# Mutating a nanobody against the phosphocarrier protein HPr

Target, phosphocarrier protein HPr from Actinomycetes: MPDRSVVIASANGLHARPASLFVQAVAASGLAVELTRGDKTLNASSILGLISLGLQHGDEVTLHAEGDNADAVLDDLAGFLGTDHDA

Starting nanobody (binder), numbered sequentially along its chain: QVQLVESGGGLVQPGGSLRLSCAASGFSITLYDMYWVRQAPGKGPEWLSHMNFRGDSTKYTDSVKGRFTISRDNAKNTLYLQMNSLKPDDTAVYYCVARGFLRPGIEYWGQGTQVTVSS

In silico complex, binder last:
């Protein structure tokens, strides 16, 4: 069951611009991607859901998806979240 | 391990057709802008065609527009180039190139496939 954990690297957290890019990539992948922080899990294709989590620099999240190429998709998504987009 | 493997090249007569394939592994082509590039002997690389990561925008250089068609099959993680009305000037090594949408500094190249157009 493919999971990837990553620490949010952006200095200002996952605000609207990086959240929008993330959601576009999830949609393009064609996979149902779930994002978990603590005990909350949401569909990673929901930009409003992602913003409402208030993800901050240093927060750890776990991504889950199933399907063909899920491991490769999760690697790219986790790599994105693990990059500081505010530097 | 990331890899792009081109295939489908060969010898073809002028006016003929070939379809090139580029099988990707280690990444999903749905998250990458994809390109076809060729290099003829003694020349620098020439970009030919581009498809954005969503698959909804394609571009072509003037010399191949109307003759070449870029396409992909997401389920097979494979990019294609349909080449029609081939000319001797199309003789080159053809490369598949991927550039990340989420990580634009990432660029992957295949080893290339030889296309030779000669009678």
């Amino acid at each position: 069951m493919p999971d990837r954990s990553v620490v949010i690297a952006s200095a200002n957290g996952l605000h609207a611009r990086p959240a929008s890019l993330f959601v576009q990539a999830v949609a393009a992948s064609g996979l149902a991607v779930e994002l978990t922080r603590g005990d909350k899990t949401l569909n990673a294709s929901s930009i409003l859901g992602l913003i409402s989590l208030g993800l901050q620099h240093g927060d750890e999240v776990t991504l889950h998806a199933e399907g063909d190429n899920a491991d490769a998709v999760l690697d790219d998504l986790a790599g994105f979240l693990g990059t500081d987009h505010d530097a | 391990q990331v890899q792009l493997v081109e295939s489908g090249g060969g010898l073809v007569q002028p006016g003929g057709s070939l379809r090139l394939s580029c099988a990707a592994s280690g990444f999903s082509i749905t998250l990458y802008d994809m390109y076809w590039v060729r290099q003829a002997p003694g020349k620098g690389p020439e970009w030919l065609s581009h498809m954005n990561f969503r698959g909804d925008s394609t571009k072509y250089t003037d010399s191949v527009k109307g003759r070449f068609t870029i396409s992909r099959d997401n389920a097979k993680n494979t990019l294609y180039l349909q080449m029609n009305s081939l000319k001797p000037d199309d003789t080159a090594v053809y490369y598949c190139v991927a550039r990340g949408f989420l990580r634009p500094g990432i660029e992957y190249w295949g080893q290339g496939t030889q296309v030779t157009v000669s009678s």

All structures and binding effects described here were predicted computationally, not measured.

## 1. G26P and S28N

With G26P and S28N in the binder's CDR1, predicted affinity decreased. Proline restricts a backbone that glycine leaves flexible, and asparagine adds a polar amide. Neither this mutant nor the starting design had a reliable placement on HPr, so contacts could not explain the result. The starting design remained the current lead.

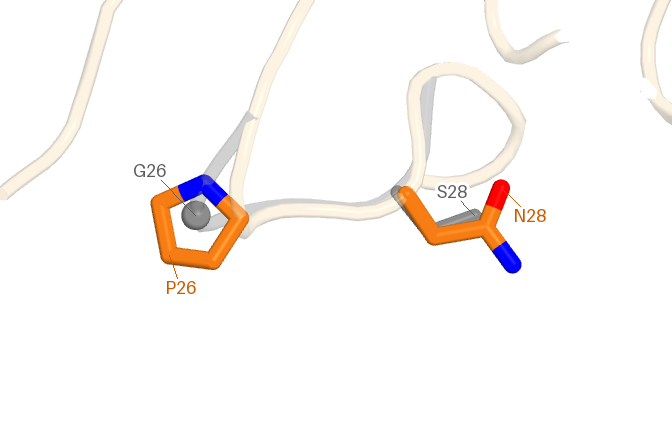
G26P and S28N, with the old binder overlaid on the new pose and no target residue in range (close-ups show old side chains gray, new ones orange and target residues blue). In every panel, a dashed line is a polar contact in that particular model; the text goes by what most predictions agree on, which may be fewer bonds.

## 2. Y32K and R103Q

The modelled interface deteriorated when Y32K in CDR1 was combined with R103Q in CDR3. An aromatic ring gave way to a flexible cation, while CDR3 lost a positive charge. The binding mode stayed uncertain, and neither mutation was kept.

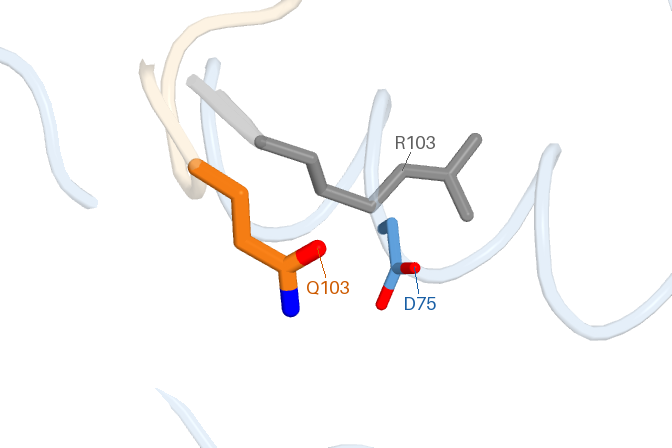
R103Q near target D75, with the old binder overlaid on the new pose.

## 3. T30F and L31R

The CDR1 mutations T30F and L31R decreased predicted affinity. They replaced a small hydroxyl-bearing residue with an aromatic one and a hydrophobic residue with a charged one. No dependable contacts showed which mattered, and both were dropped.

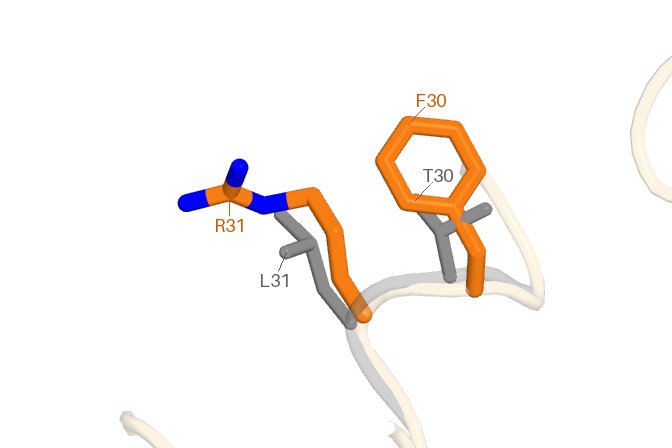
T30F and L31R, with the old binder overlaid and no target residue in range.

## 4. S28D and L31V

Pairing S28D with L31V made the modelled interface deteriorate. CDR1 gained a negative charge and had a hydrophobic side chain shortened, but still found no settled position on HPr. The current lead was unchanged.

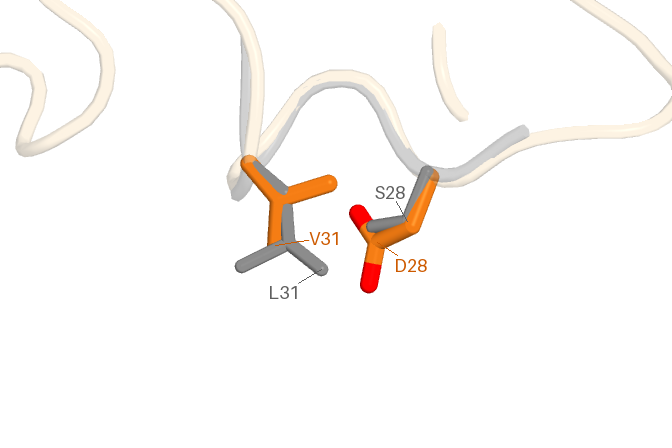
S28D and L31V, with the old binder overlaid and no target residue in range.

## 5. R99E and R103L

Predicted affinity decreased with R99E and R103L in CDR3. Together they removed both of the loop's arginines and added an acid. That shift may have suited the acidic target poorly, although no trustworthy pose supported this inference. The pair was discarded.

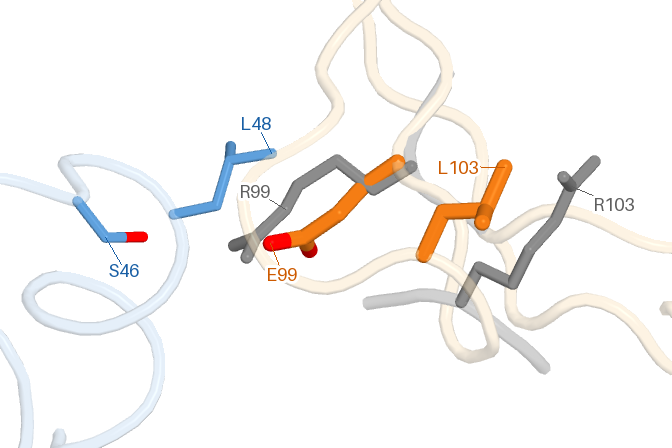
R99E and R103L with target S46 and L48, the old binder overlaid on the new pose.

## 6. R54H and L102V

For R54H in CDR2 with L102V in CDR3, the modelled interface deteriorated. Both side chains became shorter, and position 54 lost most of its charge. Docking remained ambiguous, leaving the cause unknown and the current lead in place.

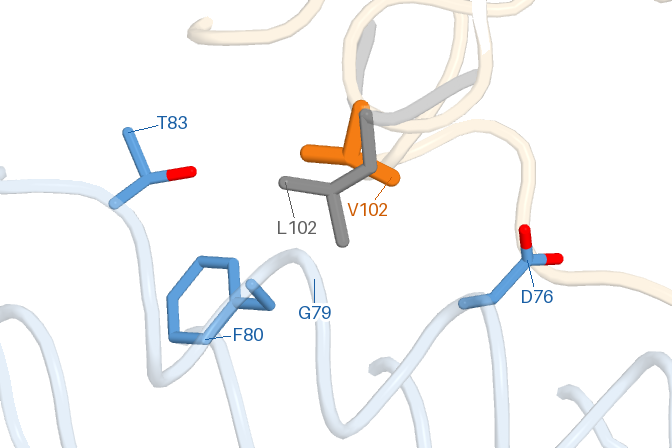
L102V near target D76, G79, F80 and T83, with the old binder overlaid.

## 7. S28H and L102Y

S28H in CDR1 and L102Y in CDR3 together decreased predicted affinity. Each introduced a ring capable of hydrogen bonding, yet no well-defined interface emerged. Neither was carried forward.

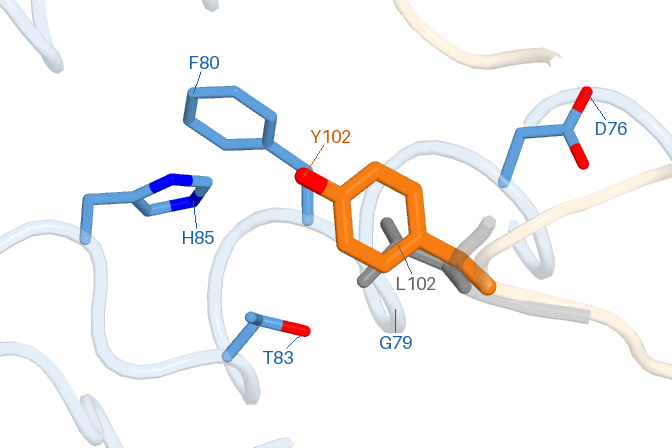
L102Y near target D76, G79, F80, T83 and H85, with the old binder overlaid.

## 8. L102P

The single CDR3 mutation L102P made the modelled interface deteriorate. Proline removes leucine's projecting hydrophobic side chain and constrains the backbone. Either effect could have been responsible, as the pose was unresolved before and after. L102 was retained.

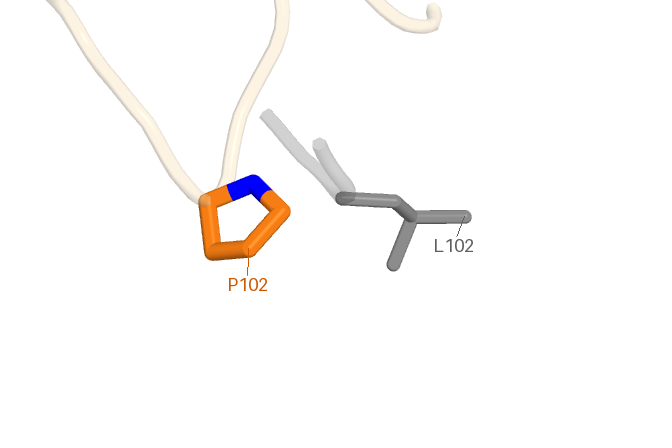
L102P, with the old binder overlaid and no target residue in range.

## 9. F53W and R103L

Combining F53W in CDR2 with R103L in CDR3 decreased predicted affinity. A larger aromatic ring and a hydrophobic replacement for arginine did not produce a credible binding mode. The starting design stayed the current lead.

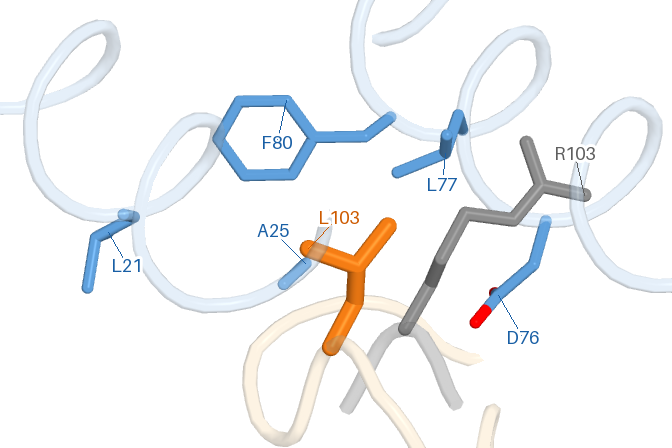
R103L near target L21, A25, D76, L77 and F80, with the old binder overlaid.

## 10. S28T and T30H

After S28T and T30H in CDR1, the modelled interface deteriorated. Both positions stayed polar but grew bulkier. The nanobody's placement was too uncertain to link this to any contact, and the mutant was set aside.

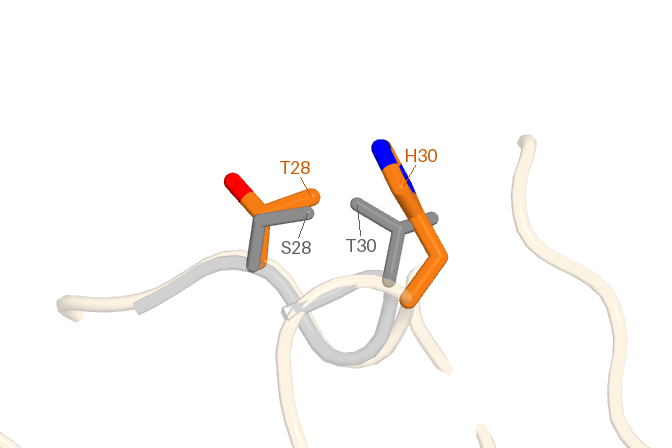
S28T and T30H, with the old binder overlaid and no target residue in range.

## 11. R54I and R103H

R54I in CDR2 and R103H in CDR3 led to a decrease in predicted affinity. As in mutant 5, positive charge was lost, but without a reliable pose an electrostatic explanation remained tentative. Both arginines were kept.

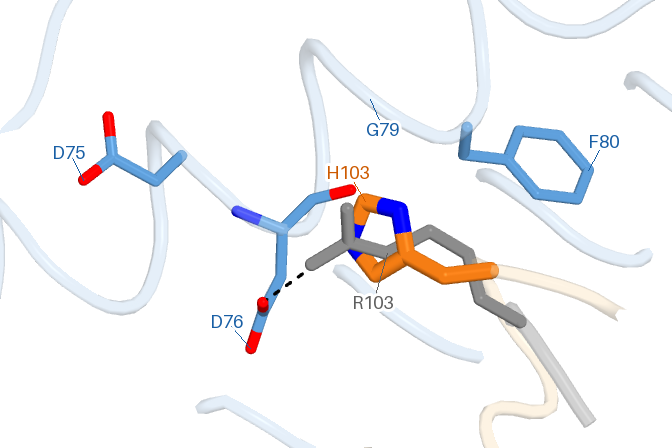
R103H near target D75, D76, G79 and F80.

## 12. F27Y and R103K

The modelled interface deteriorated with F27Y in CDR1 and R103K in CDR3. These conservative mutations preserved the aromatic ring and the positive charge, respectively, so charge loss could not account for this result. The pose stayed undetermined, and both were rejected.

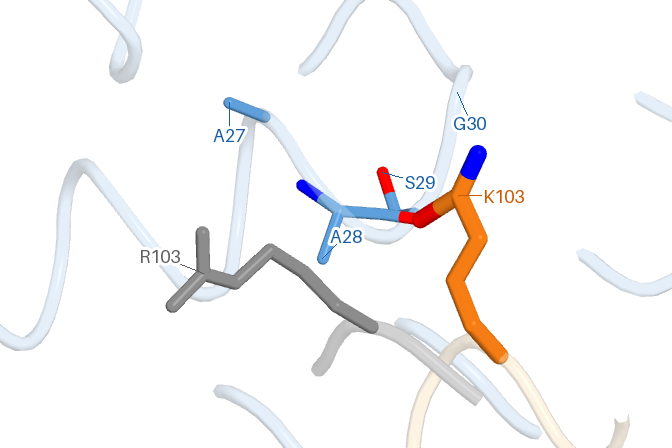
R103K near target A27, A28, S29 and G30, with the old binder overlaid.

## 13. L31Y and F53L

Introducing L31Y in CDR1 and F53L in CDR2 decreased predicted affinity. One loop gained an aromatic ring and the other lost one. No firm contacts were available to explain the effect, and the current lead stood.

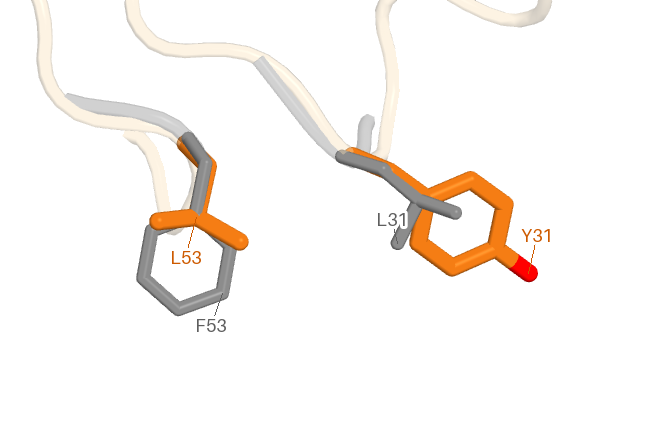
L31Y and F53L, with the old binder overlaid and no target residue in range.

## 14. F27I and S28F

With F27I and S28F in CDR1, the modelled interface improved. The nanobody, previously without a dependable pose, now had a defined one. Binder F28 packed against target S29 and V73, both in helices, and against N69 in a loop. Binder I27 only grazed target A72.

A phenyl ring offers a broad nonpolar face that serine lacks, and it plausibly anchored CDR1 on this uncharged patch. That reading fitted the earlier mutants carrying the more polar N, D, H or T at position 28. However, position 28 was never mutated alone, and I27 may have helped by reshaping the loop. This mutant became the current lead.

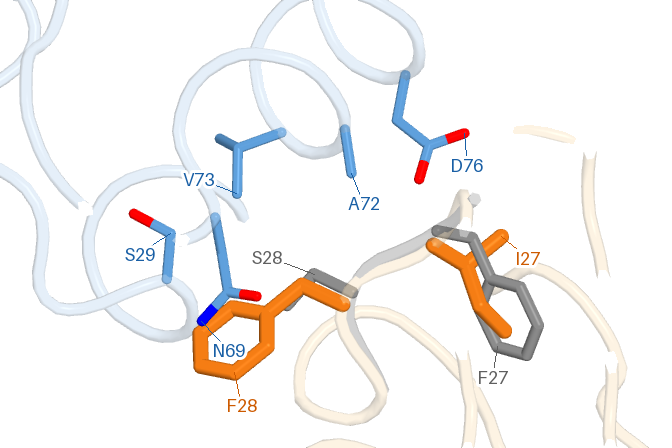
F27I and S28F with target S29, N69, A72, V73 and D76.

## 15. G100N

Predicted affinity increased when G100N was added in CDR3. Binder G100 had made no persistent contact with HPr, whereas N100 formed a hydrogen bond to target D76. An asparagine amide is a suitable donor for an aspartate carboxylate.

Other contacts shifted as well. Binder L102 left target D76 and gained packing against target L21, a better chemical match for leucine. Binder R103 came to rest against target F80, while binder L31 lost its contact with target A28. The gain therefore probably reflected both the hydrogen bond and a reseating of CDR3. N100 joined I27 and F28 in the current lead.

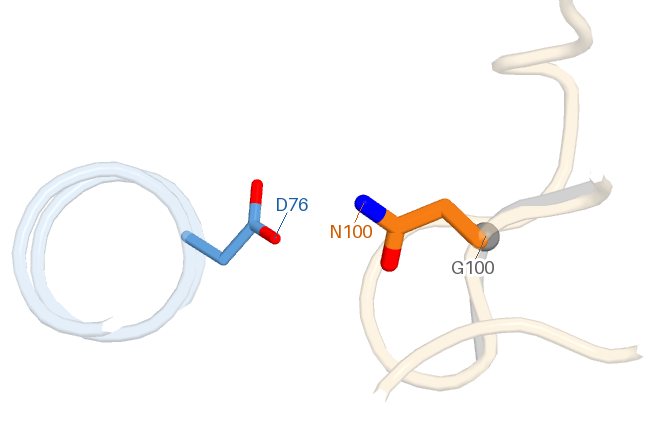
G100N with target D76.

## 16. S57T and E107R

Adding S57T in CDR2 and E107R in CDR3 greatly increased predicted affinity. Neither position touched HPr consistently before or after, so direct contacts did not explain the gain. Replacing glutamate with arginine may have eased long-range repulsion from the target's acidic residues, such as D75 and D76, or either mutation may have altered loop conformation. Their contributions were not separated, and both were kept.

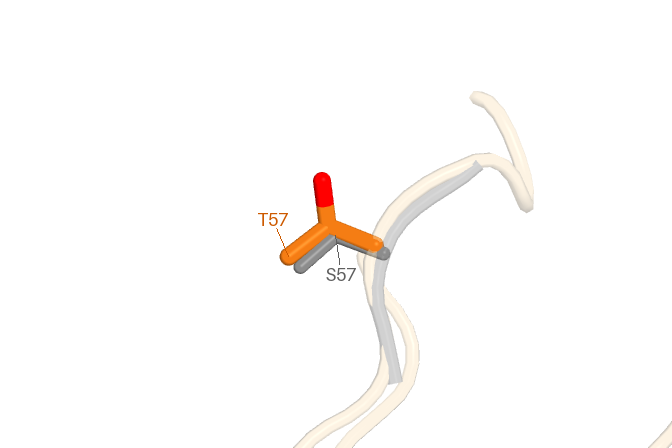
S57T, with no target residue in range.

## Final design

The best design overall was mutant 16, carrying F27I, S28F, S57T, G100N and E107R. Its modelled interface was confidently placed and greatly improved over the start.

Final sequence: QVQLVESGGGLVQPGGSLRLSCAASGIFITLYDMYWVRQAPGKGPEWLSHMNFRGDTTKYTDSVKGRFTISRDNAKNTLYLQMNSLKPDDTAVYYCVARNFLRPGIRYWGQGTQVTVSS

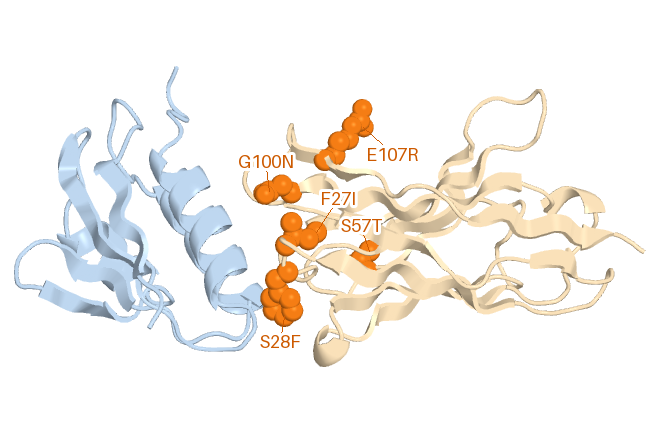
The final complex, with the target pale blue, the binder pale orange and side chains that differ from the start as orange spheres.

## What the predictions favor against HPr

The predictions favor a binder that covers a largely helical face of HPr with hydrophobic side chains. In CDR1, aromatic F28 lay on target S29, N69 and V73, and aliphatic L31 on target A25, S29, V73 and D76. In CDR2, F53 covered target Q24 and A28. In CDR3, F101 met target L21 and Q24, while L102 packed against target L21, A25, L77 and F80. The long side chain of binder R103 rested on target G79 and F80.

The polar groups on this face call for hydrogen-bonding partners. Target D76 bonded to binder N100 and Y32, with Y32 also packing against it. Target Q24 bonded to binder R54, and the backbone of target A28 to binder T30. Outside the contact surface, T57 and R107 were favored as a pair, possibly through a more positive net charge.

The predictions argue against proline at binder position 102 and, more tentatively, against polar residues at 28 or the loss of CDR arginines. Mutants replacing binder T30, L31, Y32, F53, R54, L102 or R103 all had lower predicted affinity, so these residues are best retained. Those mutations were nearly all paired and all preceded a defined pose, however, so their individual effects on the final interface remain unknown.